# Antibody mutations against a bacterial PIN domain-containing protein

The target, whose residues carry no prefix: MPGSVSGPAVLDASAVLAWLRAEPGAEVVETYLDAAVLSAVNLSEVYQKLAQRGVDADRTLRQLRTLGIRAEPVTAADAVTAATLWPATRAAGLSLGDRCCLALATRLDGPAITADTAWTALDVGVTVVPIR

The starting antibody Fv, with heavy (H:) and light (L:) chains each numbered sequentially: VH: EVQLQESGPSLVKPSQTLSLTCSVTGDSVLGRHWSWIRKFPGNKLEYMGYITMLGNTVYHPSLKSRISITRDTSKNQYYLQLNSVTTEDTATYYCASRSGKVWGAGTTVTVSS VL: DIVLTQSPATLSVTPGDSVSLSCRASQSIDFYLHWYQQKSHESPRLLIKYATQSISGIPSRFSGSGSGTDFTLSINSVETEDFGMYFCQQAPDRIRTFGGGTKLEIK

The two are predicted to dock like this:
């Protein structure tokens, strides 16, 4: 729920793409767009998925920034946090990119927003908001 | 400052196609999700549909068989096409950003013989 | 489908009065409700998003409250420029719906 946590919302790539493509759950993503952040690794994933479909990914990412979504770098501390999340996330198959999203949410003290419902059952130390 | 302006015919005959243009200035038509909304006589508003930054479309179920929303990046415009109109399609038509923060001035379309 | 019922249909007030406009949803929509103003000969203007969130450039006398099925738009000390139509809009669906509106008019 918007306003139930103190830090900015951290979007994973699935959430960003769902909004861009008007998939089910896009309306949940819309509630966070004004002040959302995206890990640089998830930015790479979004760029890749757009480019694979012939979309101008550079322009699209610029427009996302104009709408209020900014990229955050992956710090060395984030990388360690992502590694420490592996035991709790391995059975659900979360990628390094997924764990970087969670690490950023940990650092910024904000919710992680995802289309992957498998995250909701995990004890990962941050609020997870499934979009569908 | 983003501005939107509707243009198109003010009178359309029943069974014909209503075609409207929204001209976007101050932003790219690829920069937001864009909506069409109409207001019927009697002050009833209907959300007709929208087009995403990537060109995906979502339409009101009651209109799905006859509505099309498209865009032209070279002209920085997006469009509404509504086929097989009846007098019940008489309304003021607005283009707007999906967020609802930017609206055109509206254009009134009458469907009559 | 989600139906929004606005009441009253017309509200007559004197400038300076404080007023509340009601919007009731046929099923829970959590906080997914927006409020719009439409003055004569103008396009709609977004006042409040997600039940309670302010919009830049909107006077602070406008505030929203409620969640679930019952929502209220409050106008503290109505000014002459506030007269016109007010609409709520539900937003949990990709295709949104509007309430029937409340006309705010001078007594």
């Amino acid at each position: 729920m918007p306003g139930s946590v103190s830090g900015p919302a951290v979007l994973d790539a699935s959430a960003v793409l769902a909004w861009l493509r008007a998939e089910p759950g896009a309306e949940v993503v819309e509630t966070y767009l004004d002040a959302a952040v995206l890990s640089a690794v998830n930015l790479s994933e979004v760029y890749q998925k757009l480019a694979q479909r012939g979309v101008d990914a550079d322009r699209t990412l610029r427009q996302l920034r104009t709408l209020g979504i900014r990229a955050e770098p992956v710090t060395a501390a984030d990388a360690v946090t992502a590694a420490t999340l592996w035991p709790a996330t391995r059975a659900a198959g979360l990628s390094l990119g997924d764990r970087c999203c969670l690490a950023l949410a940990t650092r910024l003290d904000g919710p992680a927003i995802t289309a992957d419902t498998a995250w909701t059952a995990l004890d990962v130390g941050v609020t997870v908001v499934p979009i569908r | 400052e983003v501005q939107l302006q509707e243009s198109g015919p003010s009178l359309v005959k029943p069974s014909q196609t209503l075609s409207l243009t929204c001209s976007v200035t101050g932003d790219s038509v690829l920069g937001r999700h864009w909506s069409w909304i109409r207001k019927f006589p009697g002050n009833k508003l209907e959300y007709m549909g929208y087009i995403t930054m990537l060109g995906n479309t979502v339409y009101h179920p009651s209109l799905k068989s006859r509505i099309s929303i498209t865009r032209d990046t070279s002209k920085n415009q997006y469009y509404l096409q509504l086929n097989s109109v009846t007098t019940e399609d008489t309304a003021t038509y607005y283009c707007a950003s999906r967020s609802g923060k930017v609206w055109g001035a509206g254009t009134t379309v009458t469907v009559s013989s | 489908d989600i139906v929004l019922t606005q009441s009253p249909a017309t509200l007559s007030v004197t400038p300076g009065d404080s007023v509340s406009l009601s919007c009731r949803a046929s099923q829970s929509i959590d906080f997914y409700l927006h409020w719009y103003q439409q003055k004569s000969h103008e396009s709609p203007r977004l006042l409040i998003k997600y039940a309670t969130q302010s919009i830049s450039g909107i006077p602070s006398r406008f505030s929203g409250s409620g969640s679930g099925t019952d929502f209220t738009l409050s106008i503290n000390s109505v000014e002459t420029e506030d007269f016109g139509m007010y609409f709520c809009q539900q937003a949990p669906d990709r295709i949104r719906t509007f309430g029937g509106g409340t006309k705010l008019e001078i007594k």

All structures and binding effects were predicted from computer models, not measured.

## Trial 1

With L to N at position H:54 and F to Y at position L:31, the starting design was predicted to remain by far the better binder. H:L54 had rested against L20 and L50, and L:F31 against M1 and P2. The variant had no reliable placement, perhaps because both mutations brought polar groups to nonpolar contacts.

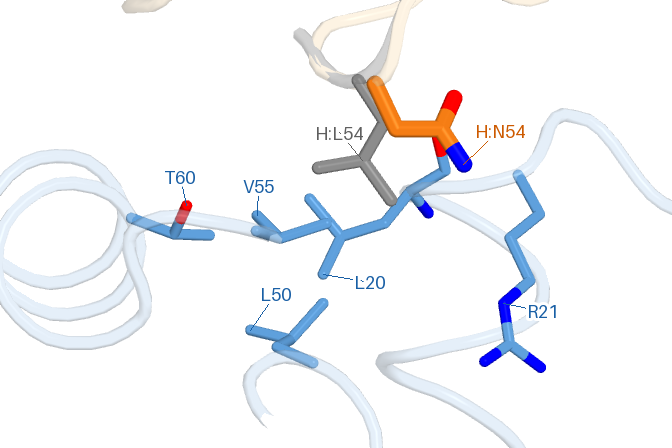
L to N at position H:54, overlaid on the earlier pose near L20 and L50, with the old side chain gray, the new orange and target residues blue. Dashes in these pictures mark polar contacts in a single prediction; some don't hold up in repeat predictions, and the text doesn't count them.

## Trial 2

The mutations were L to T at position H:30 and N to V at position H:56, and the predicted outcome was better binding. The new side chains kept the old contacts, with R59 and R21 respectively. Compact, branched residues may suit those arginines' aliphatic stems, though neither mutation was tested alone. This became the working design.

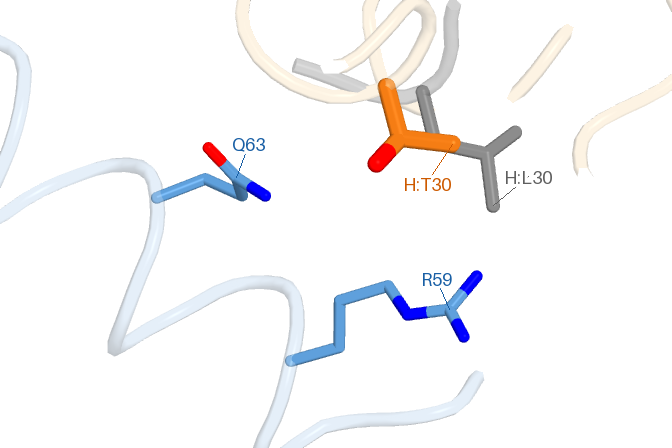
L to T at position H:30, beside R59 and Q63.

## Trial 3

The predicted effect of L to F at position H:54 and K to S at position L:49 was strongly detrimental. No dependable pose emerged. The ring may have crowded L20 and L50, while serine could not replace the framework lysine's salt bridge to D34.

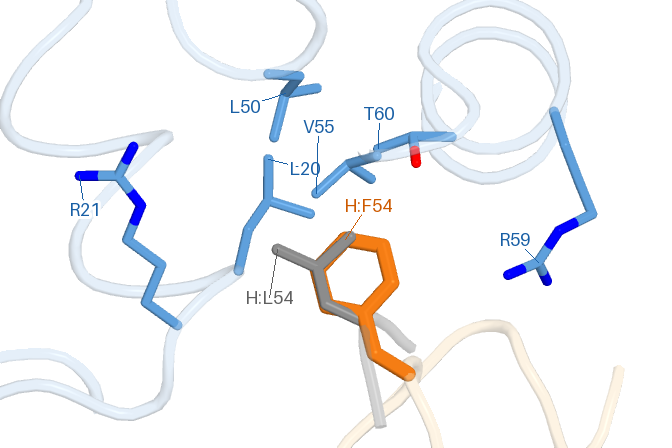
L to F at position H:54, near L20, L50 and V55.

## Trial 4

For T to A at position H:52 and L to I at position H:54, predicted affinity fell far below the working design's. H:T52 had packed against L20 and hydrogen-bonded to its backbone; alanine, lacking the hydroxyl, only grazed L20 and A22. H:I54 kept L20 but traded L50 for R21 and V55. Elsewhere, L:Y32 reached V28 and the H:K101 salt bridge to D34 disappeared.

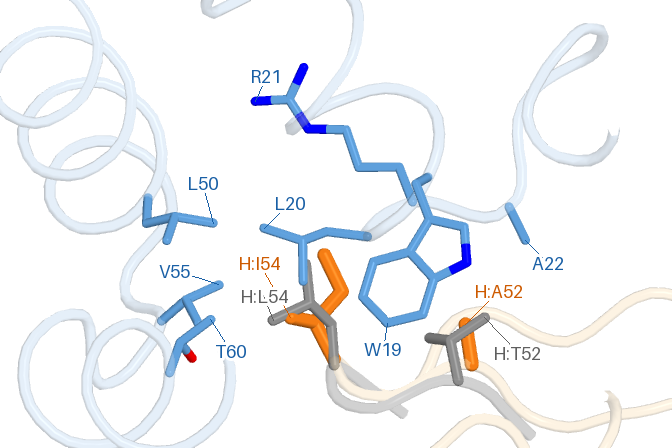
T to A at position H:52 and L to I at position H:54, around L20, A22 and V55.

## Trial 5

With G to P at position H:31 and V to I at position H:58, modelled binding appeared greatly diminished. The glycine had only brushed Q63 and L67, and the valine A22, so contacts explained little. The variant could not be placed confidently; proline may have distorted CDR-H1.

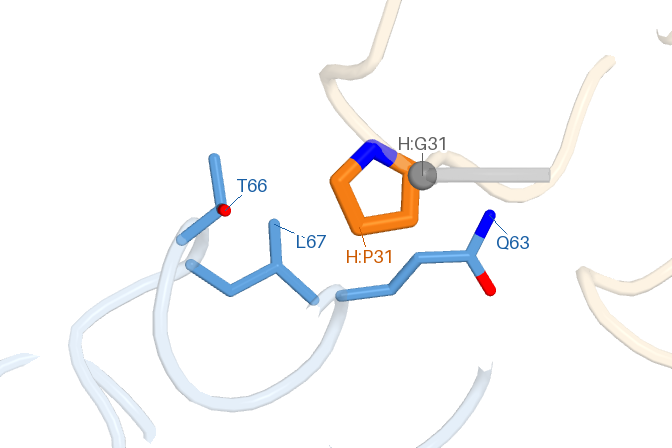
G to P at position H:31, near Q63 and L67.

## Trial 6

Against T to E at position H:52 and V to I at position H:56, the working design was predicted to bind far better. The variant's pose was uncertain. Glutamate was probably a poor donor substitute for the threonine hydroxyl at L20's backbone, and isoleucine added bulk where valine had met R21.

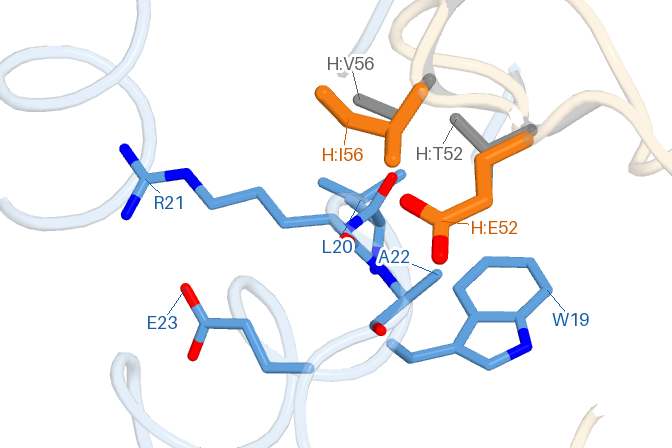
T to E at position H:52 and V to I at position H:56, overlaid on the earlier pose near L20 and R21.

## Trial 7

Next came T to N at position H:52 and L to G at position H:54, and predicted binding declined sharply. No convincing pose was found. Asparagine can hydrogen-bond but might not reproduce threonine's fit at L20, and glycine left no side chain to cover L20 and L50.

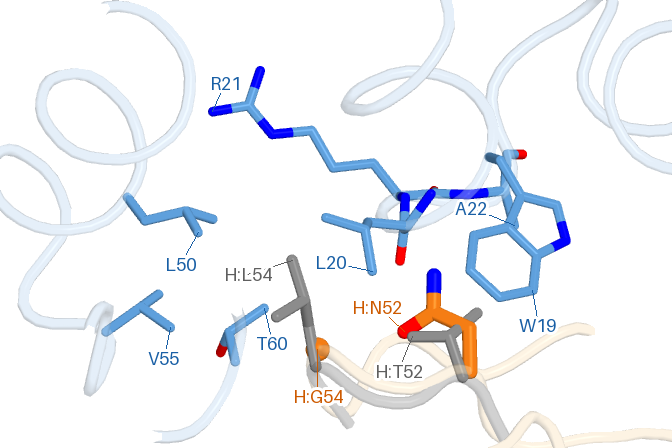
T to N at position H:52 and L to G at position H:54, overlaid on the earlier pose near L20 and L50.

## Trial 8

The computed effect of R to S at position H:32 and Y to W at position L:50 on binding was detrimental. Serine gave up arginine's faint contact with L67. Tryptophan kept T31 and added E30, but H:T52 no longer packed against L20. The broader contact brought no net benefit, and the working design stood.

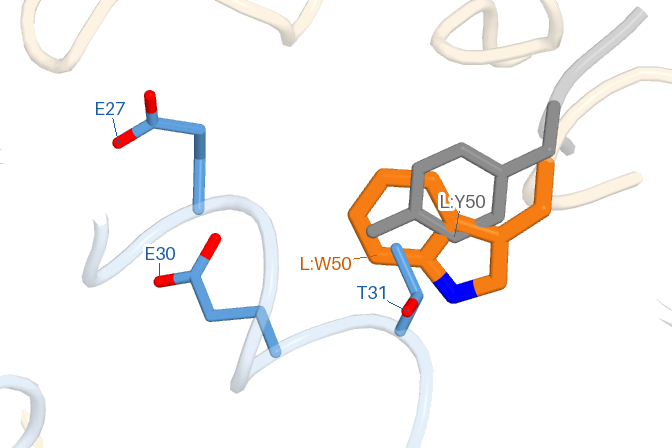
Y to W at position L:50, beside E30 and T31.

## Trial 9

For R to Q at position H:32 and Y to M at position L:32, predicted affinity increased. Glutamine skimmed L67 as arginine had, while methionine lay against E27 instead of T31. H:R98 added a salt bridge to E27, possibly helped by the slimmer methionine, and this may have outweighed H:T52's lost packing on L20. Both mutations entered the working design.

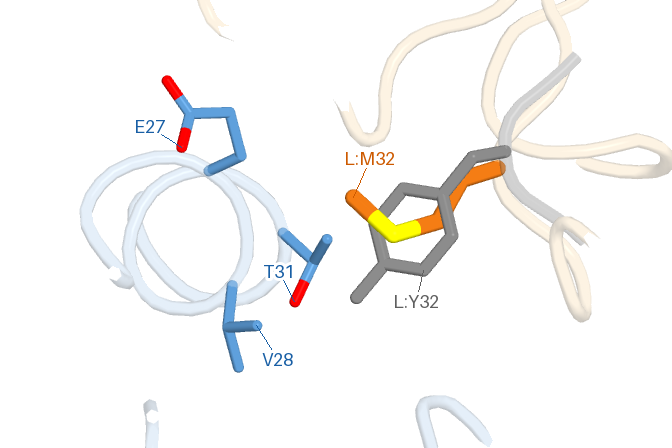
Y to M at position L:32, near E27 and T31.

## Trial 10

With R to K at position H:98 and F to P at position L:31, modelled binding appeared essentially unaffected. Lysine preserved the salt bridges to E27 and E30, suggesting that charge was what mattered. Proline surrendered phenylalanine's contacts with M1, P2 and T31; L:M32 picked up T31, and L:R94 lost its packing on E27. Neither mutation was kept.

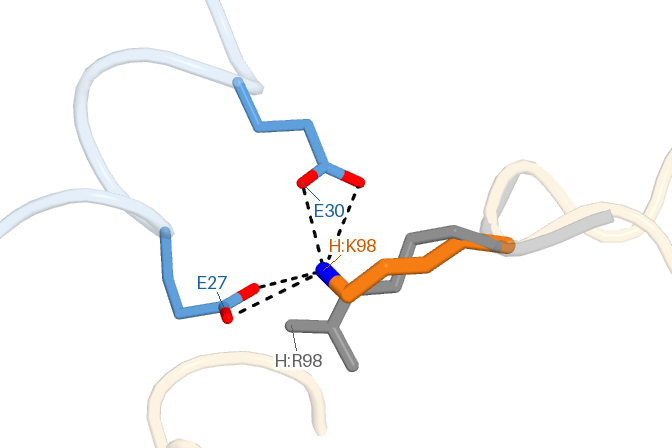
R to K at position H:98, facing E27 and E30.

## Trial 11

Y to R at position H:50 and D to E at position L:93 were predicted to leave the working design much the stronger binder. Arginine exchanged tyrosine's contact with A22 for a salt bridge to E27, while H:R98 lost its own bridge to E27 and touched W19. The arginines may have competed. H:M53 also lost L64, and L:93 remained marginal to E27.

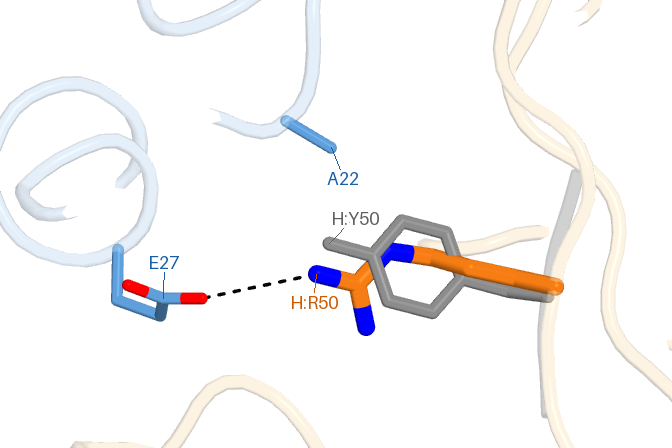
Y to R at position H:50, near A22 and E27.

## Trial 12

The mutations were L to M at position H:54 and R to W at position L:94, and the prediction was a steep decline in binding. No pose was trustworthy. Methionine might have fitted L20 and L50 less well, or tryptophan been too bulky where arginine had met E27 and hydrogen-bonded to A22's backbone.

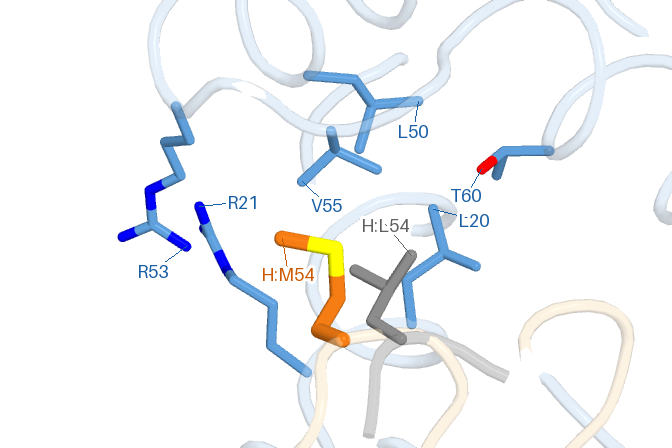
L to M at position H:54, near L20, L50 and V55.

## Trial 13

The predicted effect of H to N at position H:33 and D to E at position L:93 was severely detrimental. Asparagine still touched W19 but lost histidine's hydrogen bond to its backbone. L:E93 stayed peripheral, and L:R94 gained a backbone hydrogen bond to E27. The lost bond was a plausible cause, although L:E93 also featured in trial 11's decline.

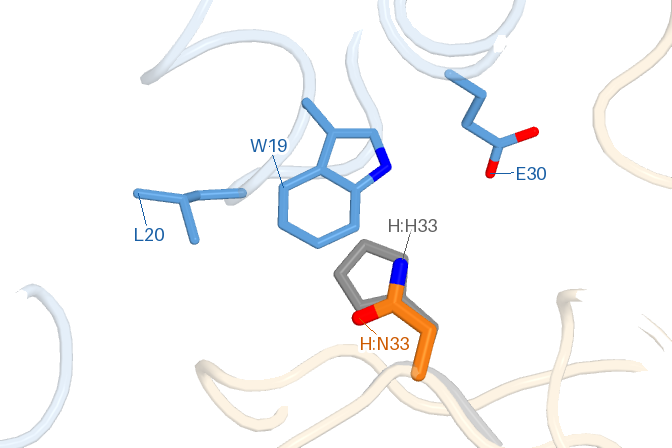
H to N at position H:33, beside W19.

## Trial 14

For L to I at position H:54 and R to A at position L:94, predicted affinity rose above the working design's. Isoleucine kept L20 and exchanged L50 for V55. Alanine gave up arginine's bond to A22 and packing on E27, instead making a backbone hydrogen bond to E27. H:H33 gained a hydrogen bond to W19, H:T52 packed against L20 again and H:M53 reached L67, while H:Y50 left A22. Both mutations were kept. Isoleucine's acceptance here pointed to H:A52 as trial 4's liability, though the backgrounds differed.

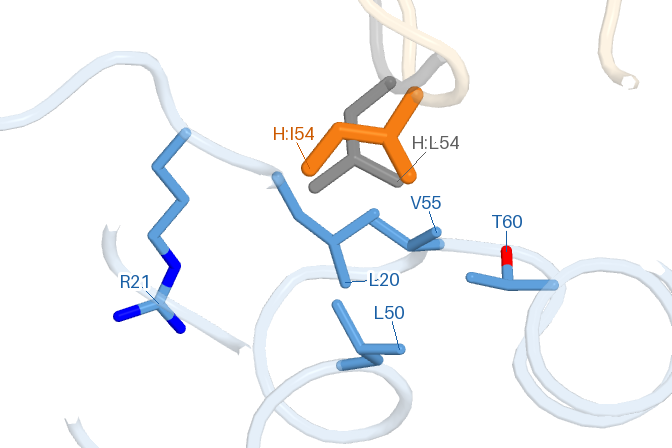
L to I at position H:54, near L20, L50 and V55.

## The final design

The best design combined trials 2, 9 and 14, and was predicted to bind far better than the start, with a confidently modelled interface: VH: EVQLQESGPSLVKPSQTLSLTCSVTGDSVTGQHWSWIRKFPGNKLEYMGYITMIGVTVYHPSLKSRISITRDTSKNQYYLQLNSVTTEDTATYYCASRSGKVWGAGTTVTVSS VL: DIVLTQSPATLSVTPGDSVSLSCRASQSIDFMLHWYQQKSHESPRLLIKYATQSISGIPSRFSGSGSGTDFTLSINSVETEDFGMYFCQQAPDAIRTFGGGTKLEIK

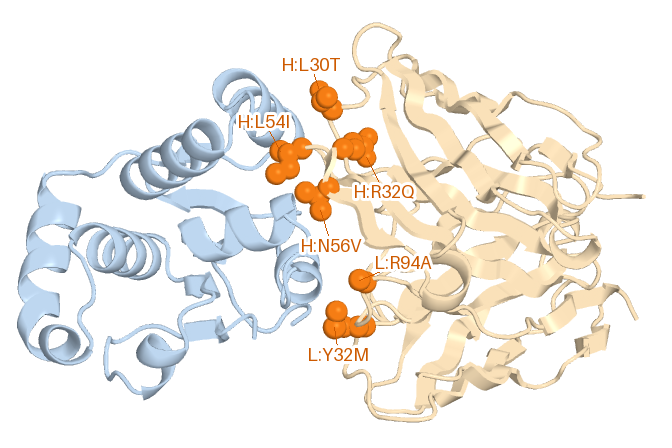
The final complex, target pale blue and binder pale orange, with mutated side chains as orange spheres.

## What the target wants

The predictions favored hydrogen bonds from H:H33 and H:T52 to the backbone of W19 and L20. Around these, H:M53 covered W19, L20, Q63, L64 and L67, with a branched aliphatic residue at H:54 against L20 and compact H:V56 against R21. Small hydroxyl-bearing residues, H:S28 and H:T30, hydrogen-bonded to Q63.

The acidic helix and adjoining loop favored positive charge: arginine or lysine at H:98 for E27 and E30, L:R96 for E30 and L:K49 for D34. Flexible L:M32 and small L:A94 suited E27's surroundings.

The predictions argued against replacing H:H33 or H:T52, putting polar, aromatic, unbranched or glycine residues at H:54, introducing proline at H:31, or crowding E27 with another arginine. Because mutations always came in pairs, each individual preference remained an inference.